A nanobody against an acylphosphatase from Roseobacter sp.

Target, acylphosphatase (the sequence may be one domain of it): MTASITLTGVLGPAPMLPWIEGHAAKLGIRMRVISASQTCIRFEATGAEEMLQALTLGCSLGPHGVWVETADLTTL
Binder, the starting nanobody: QVQLQESGGGLVQAGGSLRLSCAASGNTDGIAQIGWYRQAPGKEREFVAGIKDDYPVYADSVKGRFTISRDNAKNTVYLQMNSLKPEDTAVYYCAARDDVYGRRYWGQGTQVTVSS

Backbone model:
Amino acid sequence: MTASITLTGVLGPAPMLPWIEGHAAKLGIRMRVISASQTCIRFEATGAEEMLQALTLGCSLGPHGVWVETADLTTL
Amino acid sequence: QVQLQESGGGLVQAGGSLRLSCAASGNTDGIAQIGWYRQAPGKEREFVAGIKDDYPVYADSVKGRFTISRDNAKNTVYLQMNSLKPEDTAVYYCAARDDVYGRRYWGQGTQVTVSS
């Protein structure tokens, strides 16, 4: 399954993208970054539906120094 | 279920200080993060400050003026607001998010009014 995942919030100064990539790898998800800024990150992800949902929840909680306001998963 | 109750709002002169409190009750064991939002009339609700695992995060508009802290013994989060400006006038909401489904819980809000 391939989905678009969009995160908004206070996403810097922490290195949010490496954190996402590490968690996606643990869930067997292949990902491609579409865009990234200090307030918005969008990427495409391919994996099992349950793992994509788990990644989205994990991103919504995020690492230290980040406050995720929204995390939306849209199937493609 | 989690219940959040704000207190400490009021009227203050510009340059003054207020301390808001948010008391959490109910099934608080699974609360991953807790913080503050505000909404001024005619504006969208915006993030102010939050705390996860004792690590604070601040919106740029309040950095250096506001401090968030937590008292684990009382399940209470505080927002110390210093150097208040009329632009800080809003209803301030406490919000929490659990780590099971990412459900968000809101308090009823407390009014902060900063007069010039």
């Amino acid at each position: 399954m391939t989905a678009s995942i969009t995160l908004t919030g206070v996403l810097g100064p922490a290195p949010m993208l490496p954190w996402i990539e590490g968690h996606a790898a643990k869930l067997g998800i292949r990902m491609r970054v579409i865009s990234a800024s200090q307030t918005c990150i969008r990427f495409e992800a391919t994996g099992a539906e349950e793992m994509l949902q788990a990644l989205t929840l994990g991103c919504s909680l995020g690492p230290h120094g980040v406050w995720v306001e929204t995390a939306d998963l849209t199937t493609l | 279920q989690v219940q959040l109750q704000e207190s400490g709002g009021g009227l203050v002169q510009a340059g003054g200080s207020l301390r808001l409190s948010c008391a959490a009750s109910g099934n608080t064991d699974g609360i991953a993060q807790i913080g503050w939002y505000r909404q001024a009339p005619g504006k969208e609700r915006e993030f102010v400050a939050g705390i996860k695992d004792d690590y604070p995060v601040y919106a740029d508009s309040v950095k250096g003026r506001f401090t968030i802290s937590r008292d684990n013994a009382k399940n209470t989060v505080y927002l110390q607001m210093n150097s208040l400006k009329p632009e800080d006038t809003a209803v301030y909401y406490c919000a929490a998010r659990d780590d099971v489904y990412g459900r968000r819980y809101w308090g009823q809000g407390t009014q902060v009014t900063v007069s010039s």

Acylphosphatases are small enzymes that hydrolyse acylphosphates. Residues in both chains are numbered sequentially along the sequences shown. Every structure and every binding effect described here comes from computer modelling; nothing has been measured at the bench.

The site on the target combines the end of a helix (Leu57, Ser60, Leu61), the loop that follows (Gly62 to Val66) and strand residues Val10 and Trp67 to Thr70. It offers greasy surface at Val10, Leu57, Leu61 and Trp67, exposed backbone along the loop, and one acidic side chain, Glu69.

In the starting nanobody, Gln33 in CDR1 lies against target Trp67. In CDR2, the Lys52 side chain hydrogen-bonds to the backbone of target Leu61, Pro63 and Val66, Tyr55 rests on His64, and Val57 covers Val10, Gly65, Val66 and Trp67. In CDR3, Arg97 bonds to the backbone of Ser60 and Val68, while Arg104 forms a salt bridge with Glu69. Framework residues Tyr37 and Phe47 add contacts with Trp67, plus Glu69 and Val10 respectively. Below, "the parent" is the best design so far, from which each variant is made.

1. The first variant combines K52V, Y55N and V57T in CDR2 with R104H in CDR3. It is expected to hurt binding badly, so the starting design remains the parent. The model finds no reliable placement for the variant, so only the old contacts can be discussed: Lys52 on the loop backbone, Tyr55 on target His64, Val57 on the greasy patch and Arg104 on Glu69. A likely factor is that valine cannot replace lysine's hydrogen bonds, though four changes came together.

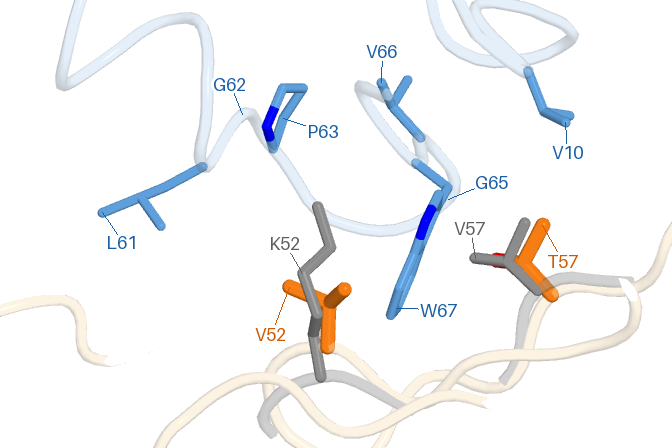
Binder changes K52V and V57T near target Leu61, Pro63, Val66 and Trp67, with old side chains gray, new ones orange and the target blue. The close-ups each come from a single predicted structure, whose polar contacts are dashed; the text goes by what most predictions agree on, which may be fewer bonds.

2. This variant carries Q33K and I34T in CDR1, Y55D in CDR2 and D99F in CDR3. It is expected to help, and becomes the parent. Lys33 still lies on target Trp67 and now hydrogen-bonds to the backbone of Ser60 and Val68. Asp55 keeps its contact with His64 and adds hydrogen bonds to it and to the backbone of Gly65. Phe99 covers Leu61, which Asp99 hardly reached; presumably a greasy ring suits leucine better than a charge does. Position 34 changes little, and the shares of the four changes cannot be separated.

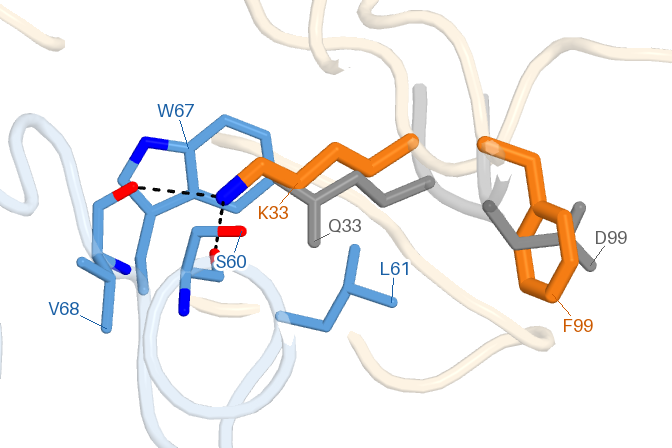
Binder changes Q33K and D99F beside target Ser60, Leu61, Trp67 and Val68.

3. Next come K33R in CDR1, G50F and D55S in CDR2, and F99L in CDR3. A large loss is predicted, and the parent stands. The variant has no trustworthy pose. In the parent, Lys33, Asp55 and Phe99 all make direct contacts, while Gly50 only grazes target Trp67. Phenylalanine at 50 may simply be too bulky for a place held by glycine, but no single change can be blamed.

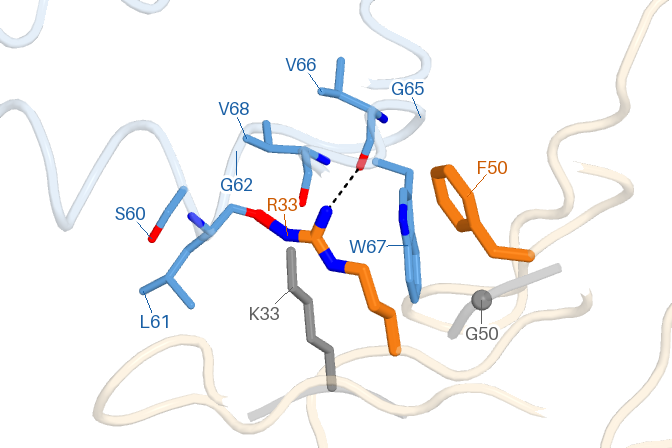
Binder changes K33R and G50F, with target Ser60, Leu61, Trp67 and Val68 among the residues drawn.

4. Here G35I in CDR1 is paired with K52Y in CDR2. The pair is expected to hurt severely, leaving the parent in place. Gly35 sits at the edge of target Trp67, and Lys52 lies on Leu61 while bonding to the backbone of Pro63 and Val66. With the variant's pose unresolved, the new contacts are unknown. Tyrosine lacks lysine's positive charge, which may weaken its hold on the loop backbone.

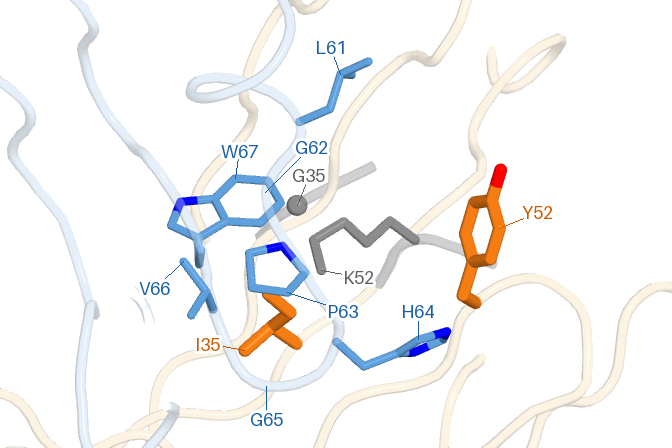
Binder changes G35I and K52Y near target Leu61, Pro63, Val66 and Trp67.

5. This variant brings G35N in CDR1, D55E in CDR2, and R97N and F99H in CDR3. Binding is expected to suffer greatly; the parent is kept. The prediction does not settle on how the variant sits. The parent's Asp55 bonds to target His64 and the Gly65 backbone, Arg97 to the Glu69 backbone, and Phe99 covers Leu61. Glutamate keeps the negative charge but is longer, so size may matter at 55; the other three changes blur that reading.

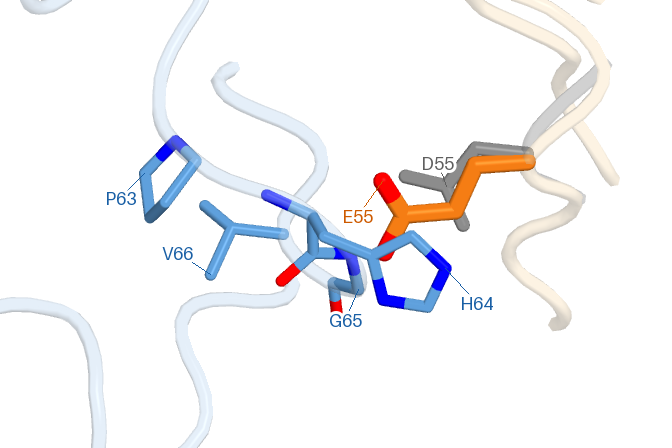
Binder change D55E, laid onto the parent's pose, near target Pro63, His64, Gly65 and Val66.

6. The changes are K33F in CDR1, I51W in CDR2, and F99Y and V100M in CDR3. The variant is expected to hurt by a wide margin and is not carried forward. Lys33 bonds to the backbone of target Ser60 and Val68, Phe99 covers Leu61, Ile51 only skims Trp67, and Val100 has no lasting contact. The variant's own arrangement is uncertain. Phenylalanine at 33 cannot make a side-chain hydrogen bond, a plausible part of the loss.

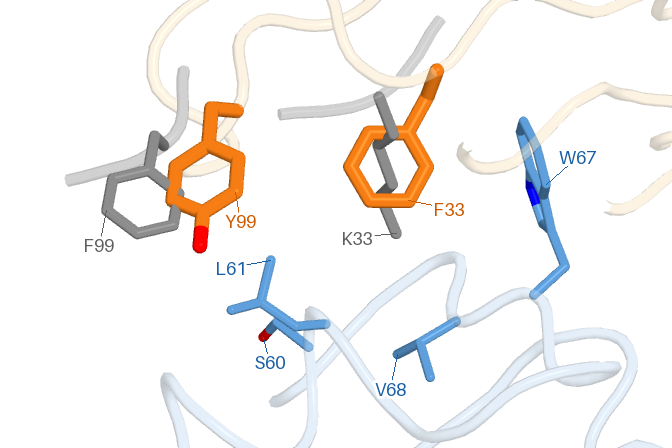
Binder changes K33F and F99Y beside target Ser60, Leu61, Trp67 and Val68.

7. G35D in CDR1 joins K52T in CDR2. The model expects a heavy loss, and the parent is unchanged. Lys52 again gives up its place on target Leu61 and its bonds to the Pro63 and Val66 backbone, while position 35 gains a charge beside Trp67. No dependable pose shows what replaces these contacts. Threonine is polar but short and uncharged, so it probably cannot do lysine's work.

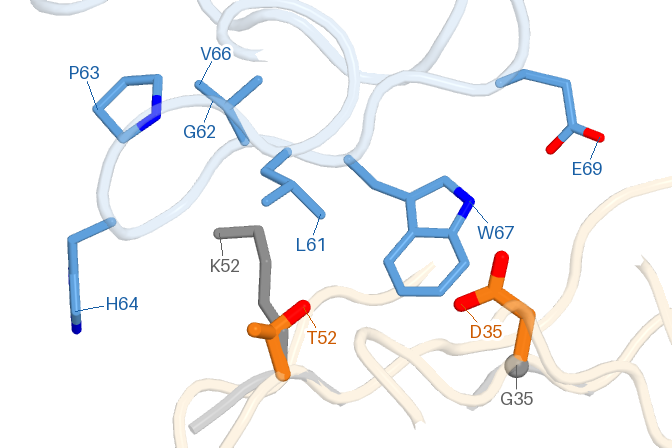
Binder changes G35D and K52T, laid onto the parent's pose, near target Leu61, Pro63, Val66 and Trp67.

8. The variant has G35T in CDR1 and D55N in CDR2. It too is expected to hurt strongly, so the parent holds. Asparagine is close to aspartate in size but carries no charge, and the parent's Asp55 bonds to target His64 and the Gly65 backbone. The lost charge may matter, yet the threonine beside Trp67 could equally contribute, and the model gives no firm pose to decide between them.

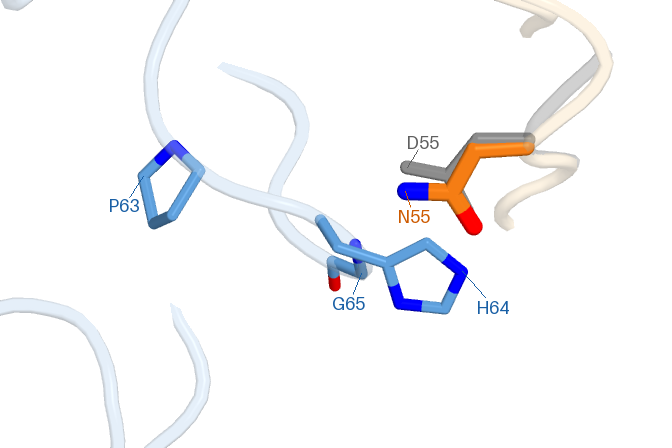
Binder change D55N, laid onto the parent's pose, near target Pro63, His64 and Gly65.

9. K33E in CDR1 is combined with F99W in CDR3. Together they are expected to hurt greatly, and the parent remains. This time the contacts can be read. Glu33 still lies on target Trp67 but loses the hydrogen bonds to the backbone of Ser60 and Val68, probably because its charge is reversed. Trp99 makes no steady contact, so Leu61 loses its cover from Phe99, and from Lys52 too. New bonds from Lys52 to the Leu61 backbone and from Arg97 to the Val68 backbone do not make up for this.

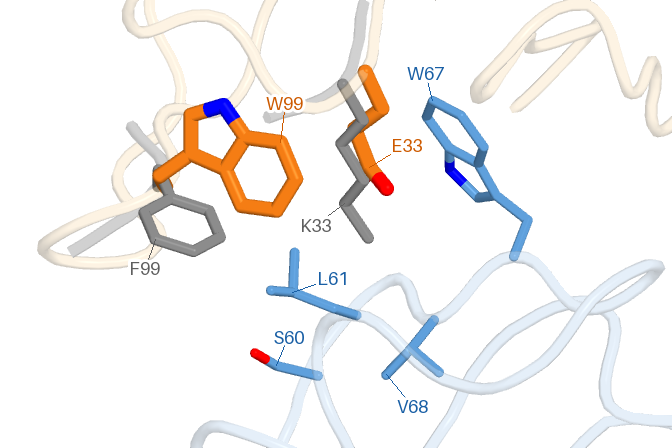
Binder changes K33E and F99W beside target Ser60, Leu61, Trp67 and Val68.

10. Four changes arrive here: G35A in CDR1, and K52R, D55A and V57I in CDR2. The expected effect is a large loss, with the parent retained. Arginine keeps the charge at 52 and isoleucine stays greasy at 57, so those swaps look mild on paper. Alanine at 55, however, has no polar group to bond with target His64 or the Gly65 backbone, which may account for some of the damage. The pose is too uncertain to say more.

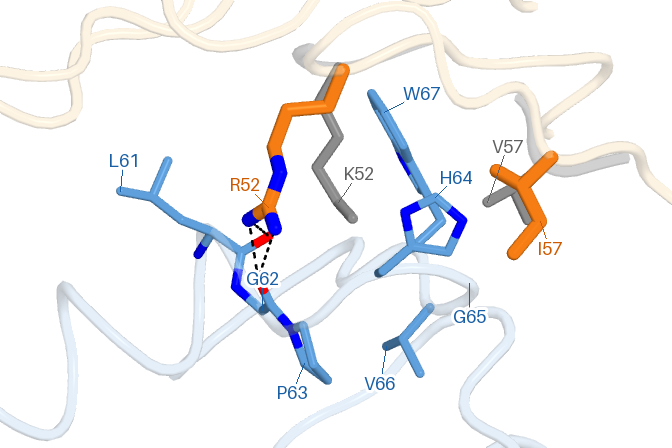
Binder changes K52R and V57I near target Leu61, Pro63, Val66 and Trp67.

11. D53G in CDR2 comes with G102A in CDR3. This variant is expected to help and becomes the parent. Neither residue touches the target steadily, before or after. The gains appear elsewhere: Lys52 now also bonds to the backbone of target Leu61 and Gly62, and Phe99 reaches Leu57. The contacts do not reveal how the two changes bring this about.

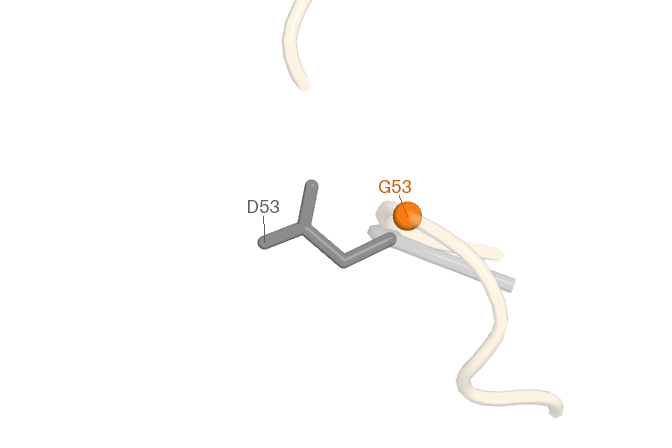
Binder change D53G, with no target residue close enough to be drawn.

12. The next pair is P56T in CDR2 and R97W in CDR3. An improvement is predicted, and the variant becomes the parent. Arg97 had only brushed target Val68 and Glu69; Trp97 lies on Trp67 and Glu69 and bonds to the Glu69 backbone. A broad aromatic ring plausibly suits Trp67. Framework Arg45 also gains a salt bridge with Glu69, and Tyr37 shifts its hydrogen bond from Glu69 to Trp67, while Val57 lets go of Val10. Position 56 stays clear of the target, but its share is untested.

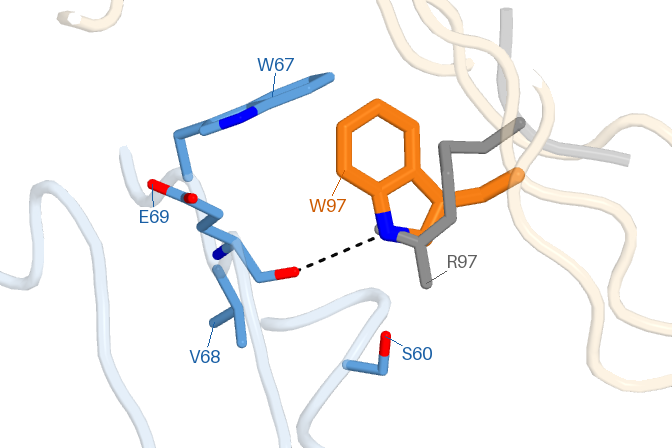
Binder change R97W beside target Ser60, Trp67, Val68 and Glu69.

13. K33R in CDR1 is tried with F99M in CDR3. The pair is expected to hurt badly; the parent stays. Arg33 keeps every contact listed for Lys33, while Met99 holds target Leu57 and Leu61 but drops Ser60. Farther off, Arg45 loses its salt bridge with Glu69, Trp97 its bond to the Glu69 backbone, and Lys52 its cover of Leu61. Methionine's lack of a ring may matter, but these contacts only partly explain so large a drop.

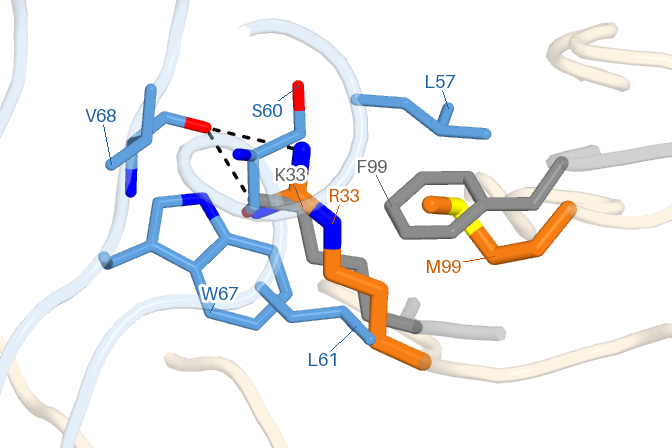
Binder changes K33R and F99M beside target Leu57, Ser60, Leu61, Trp67 and Val68.

14. G50L in CDR2 accompanies F99I in CDR3. A severe loss is expected, and the parent is kept. Phe99 covers target Leu57, Ser60 and Leu61, and Gly50 just meets Trp67. Isoleucine is greasy but smaller than phenylalanine, so it may cover less; leucine adds bulk at 50. Without a settled pose, the two effects cannot be told apart.

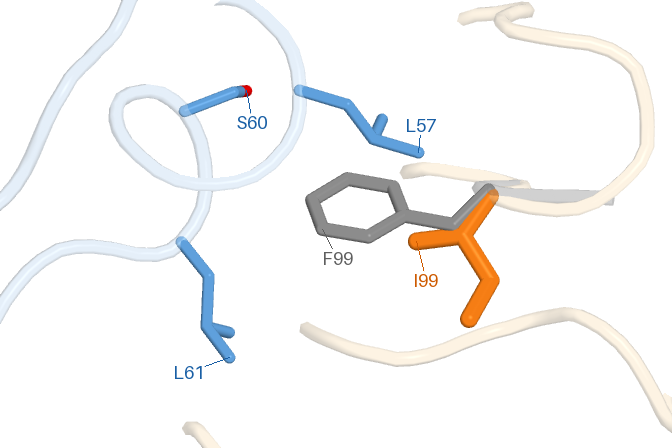
Binder change F99I, laid onto the parent's pose, near target Leu57, Ser60 and Leu61.

15. This variant joins G35W in CDR1 to D55Y in CDR2. It is expected to hurt substantially, and the parent is not replaced. Trp35 lies on target Trp67, and Tyr55 covers Gly65, Val66 and Trp67 while keeping a bond to the Gly65 backbone. Yet His64 loses its partner, Arg45 its salt bridge with Glu69, and Tyr37 its hold on Trp67 and Glu69. Two bulky rings have perhaps displaced better contacts.

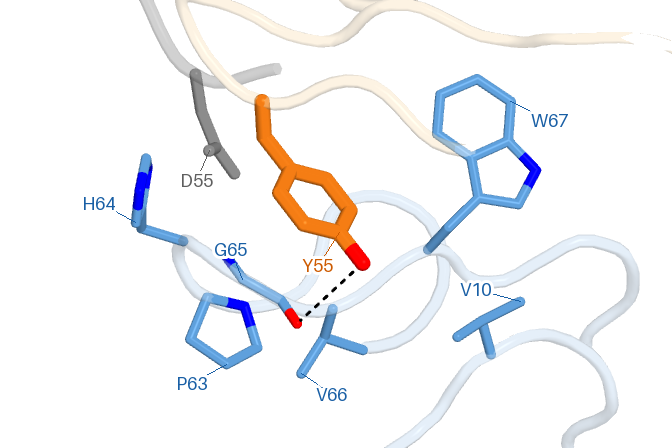
Binder change D55Y near target His64, Gly65, Val66 and Trp67.

16. G35R in CDR1, I51L and D55S in CDR2, and R104I in CDR3 are introduced together. Binding is expected to fall sharply, so the parent stands. Arg104 bonds through its side chain to the backbone of target Glu69, which isoleucine cannot do; that is one probable cost among four changes. Asp55's bonds to His64 and Gly65 are also at stake, but the variant's pose is not reliable.

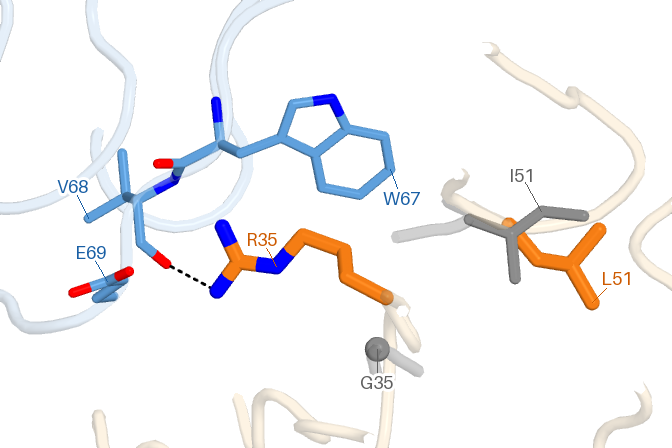
Binder changes G35R and I51L near target Trp67, Val68 and Glu69.

17. G35R in CDR1 returns, now with D55L in CDR2. The pair is expected to hurt markedly, and the parent is retained. Leucine has neither the charge nor the polarity of Asp55, so it likely cannot keep the hydrogen bonds to target His64 and the Gly65 backbone. Arginine also puts a large charge where glycine sat by Trp67. The model offers no clear pose to weigh one against the other.

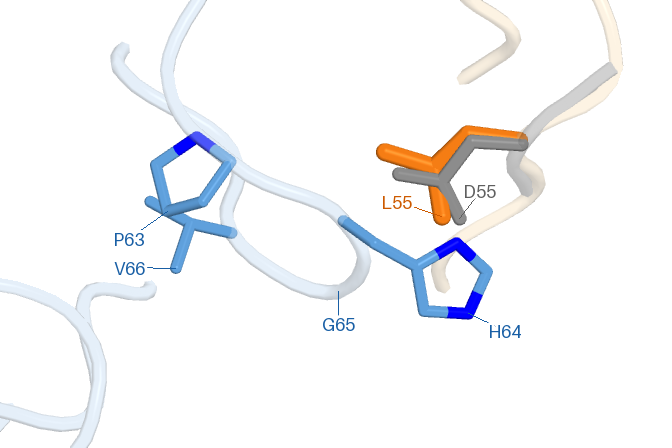
Binder change D55L, laid onto the parent's pose, near target Pro63, His64, Gly65 and Val66.

The best design is therefore the variant from paragraph 12, which is predicted to bind far better than the starting nanobody.

Binder, the best design: QVQLQESGGGLVQAGGSLRLSCAASGNTDGIAKTGWYRQAPGKEREFVAGIKGDDTVYADSVKGRFTISRDNAKNTVYLQMNSLKPEDTAVYYCAAWDFVYARRYWGQGTQVTVSS

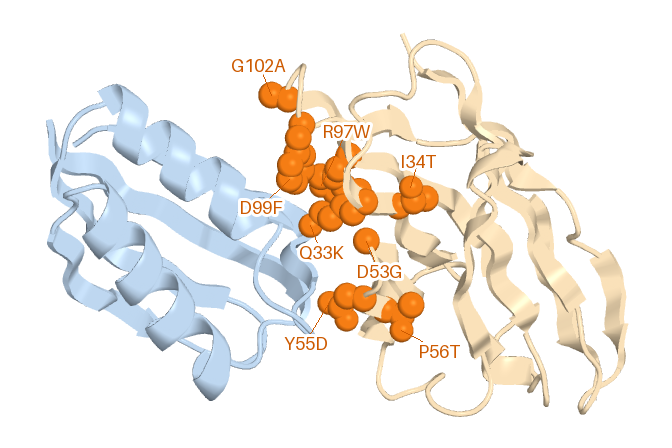
The whole complex, target pale blue and binder pale orange, with side chains that differ from the start shown as orange spheres.

What this target wants from a binder, as far as the predictions go, is a positive, hydrogen-bonding centre flanked by greasy and aromatic cover. Lysine is favored at 52, where its side chain bonds to the backbone of target Leu61, Gly62, Pro63 and Val66; variants with valine, tyrosine, threonine or arginine there all fare far worse. Lysine is also favored at 33, against Trp67 and the Ser60 and Val68 backbone. Arginine there can keep those contacts, but it was only tried alongside other changes, in variants that lose.

Position 55 favors a short, negative side chain facing His64 and Gly65. Position 99 favors phenylalanine over Leu57, Ser60 and Leu61; its leucine, isoleucine, methionine, histidine, tyrosine and tryptophan variants all lose. Tryptophan at 97 suits Trp67 and Glu69, though it arrived with P56T. Valine at 57 provides greasy cover, and Arg45 and Arg104 serve Glu69. Tyr37 and Phe47 contribute from the framework but were never varied.

The predictions advise against filling Gly35 or Gly50, since every variant that does so loses heavily, and against removing the charge at 52 or 55. These lessons remain provisional: no losing change was tried alone, so each could owe part of its result to its companions.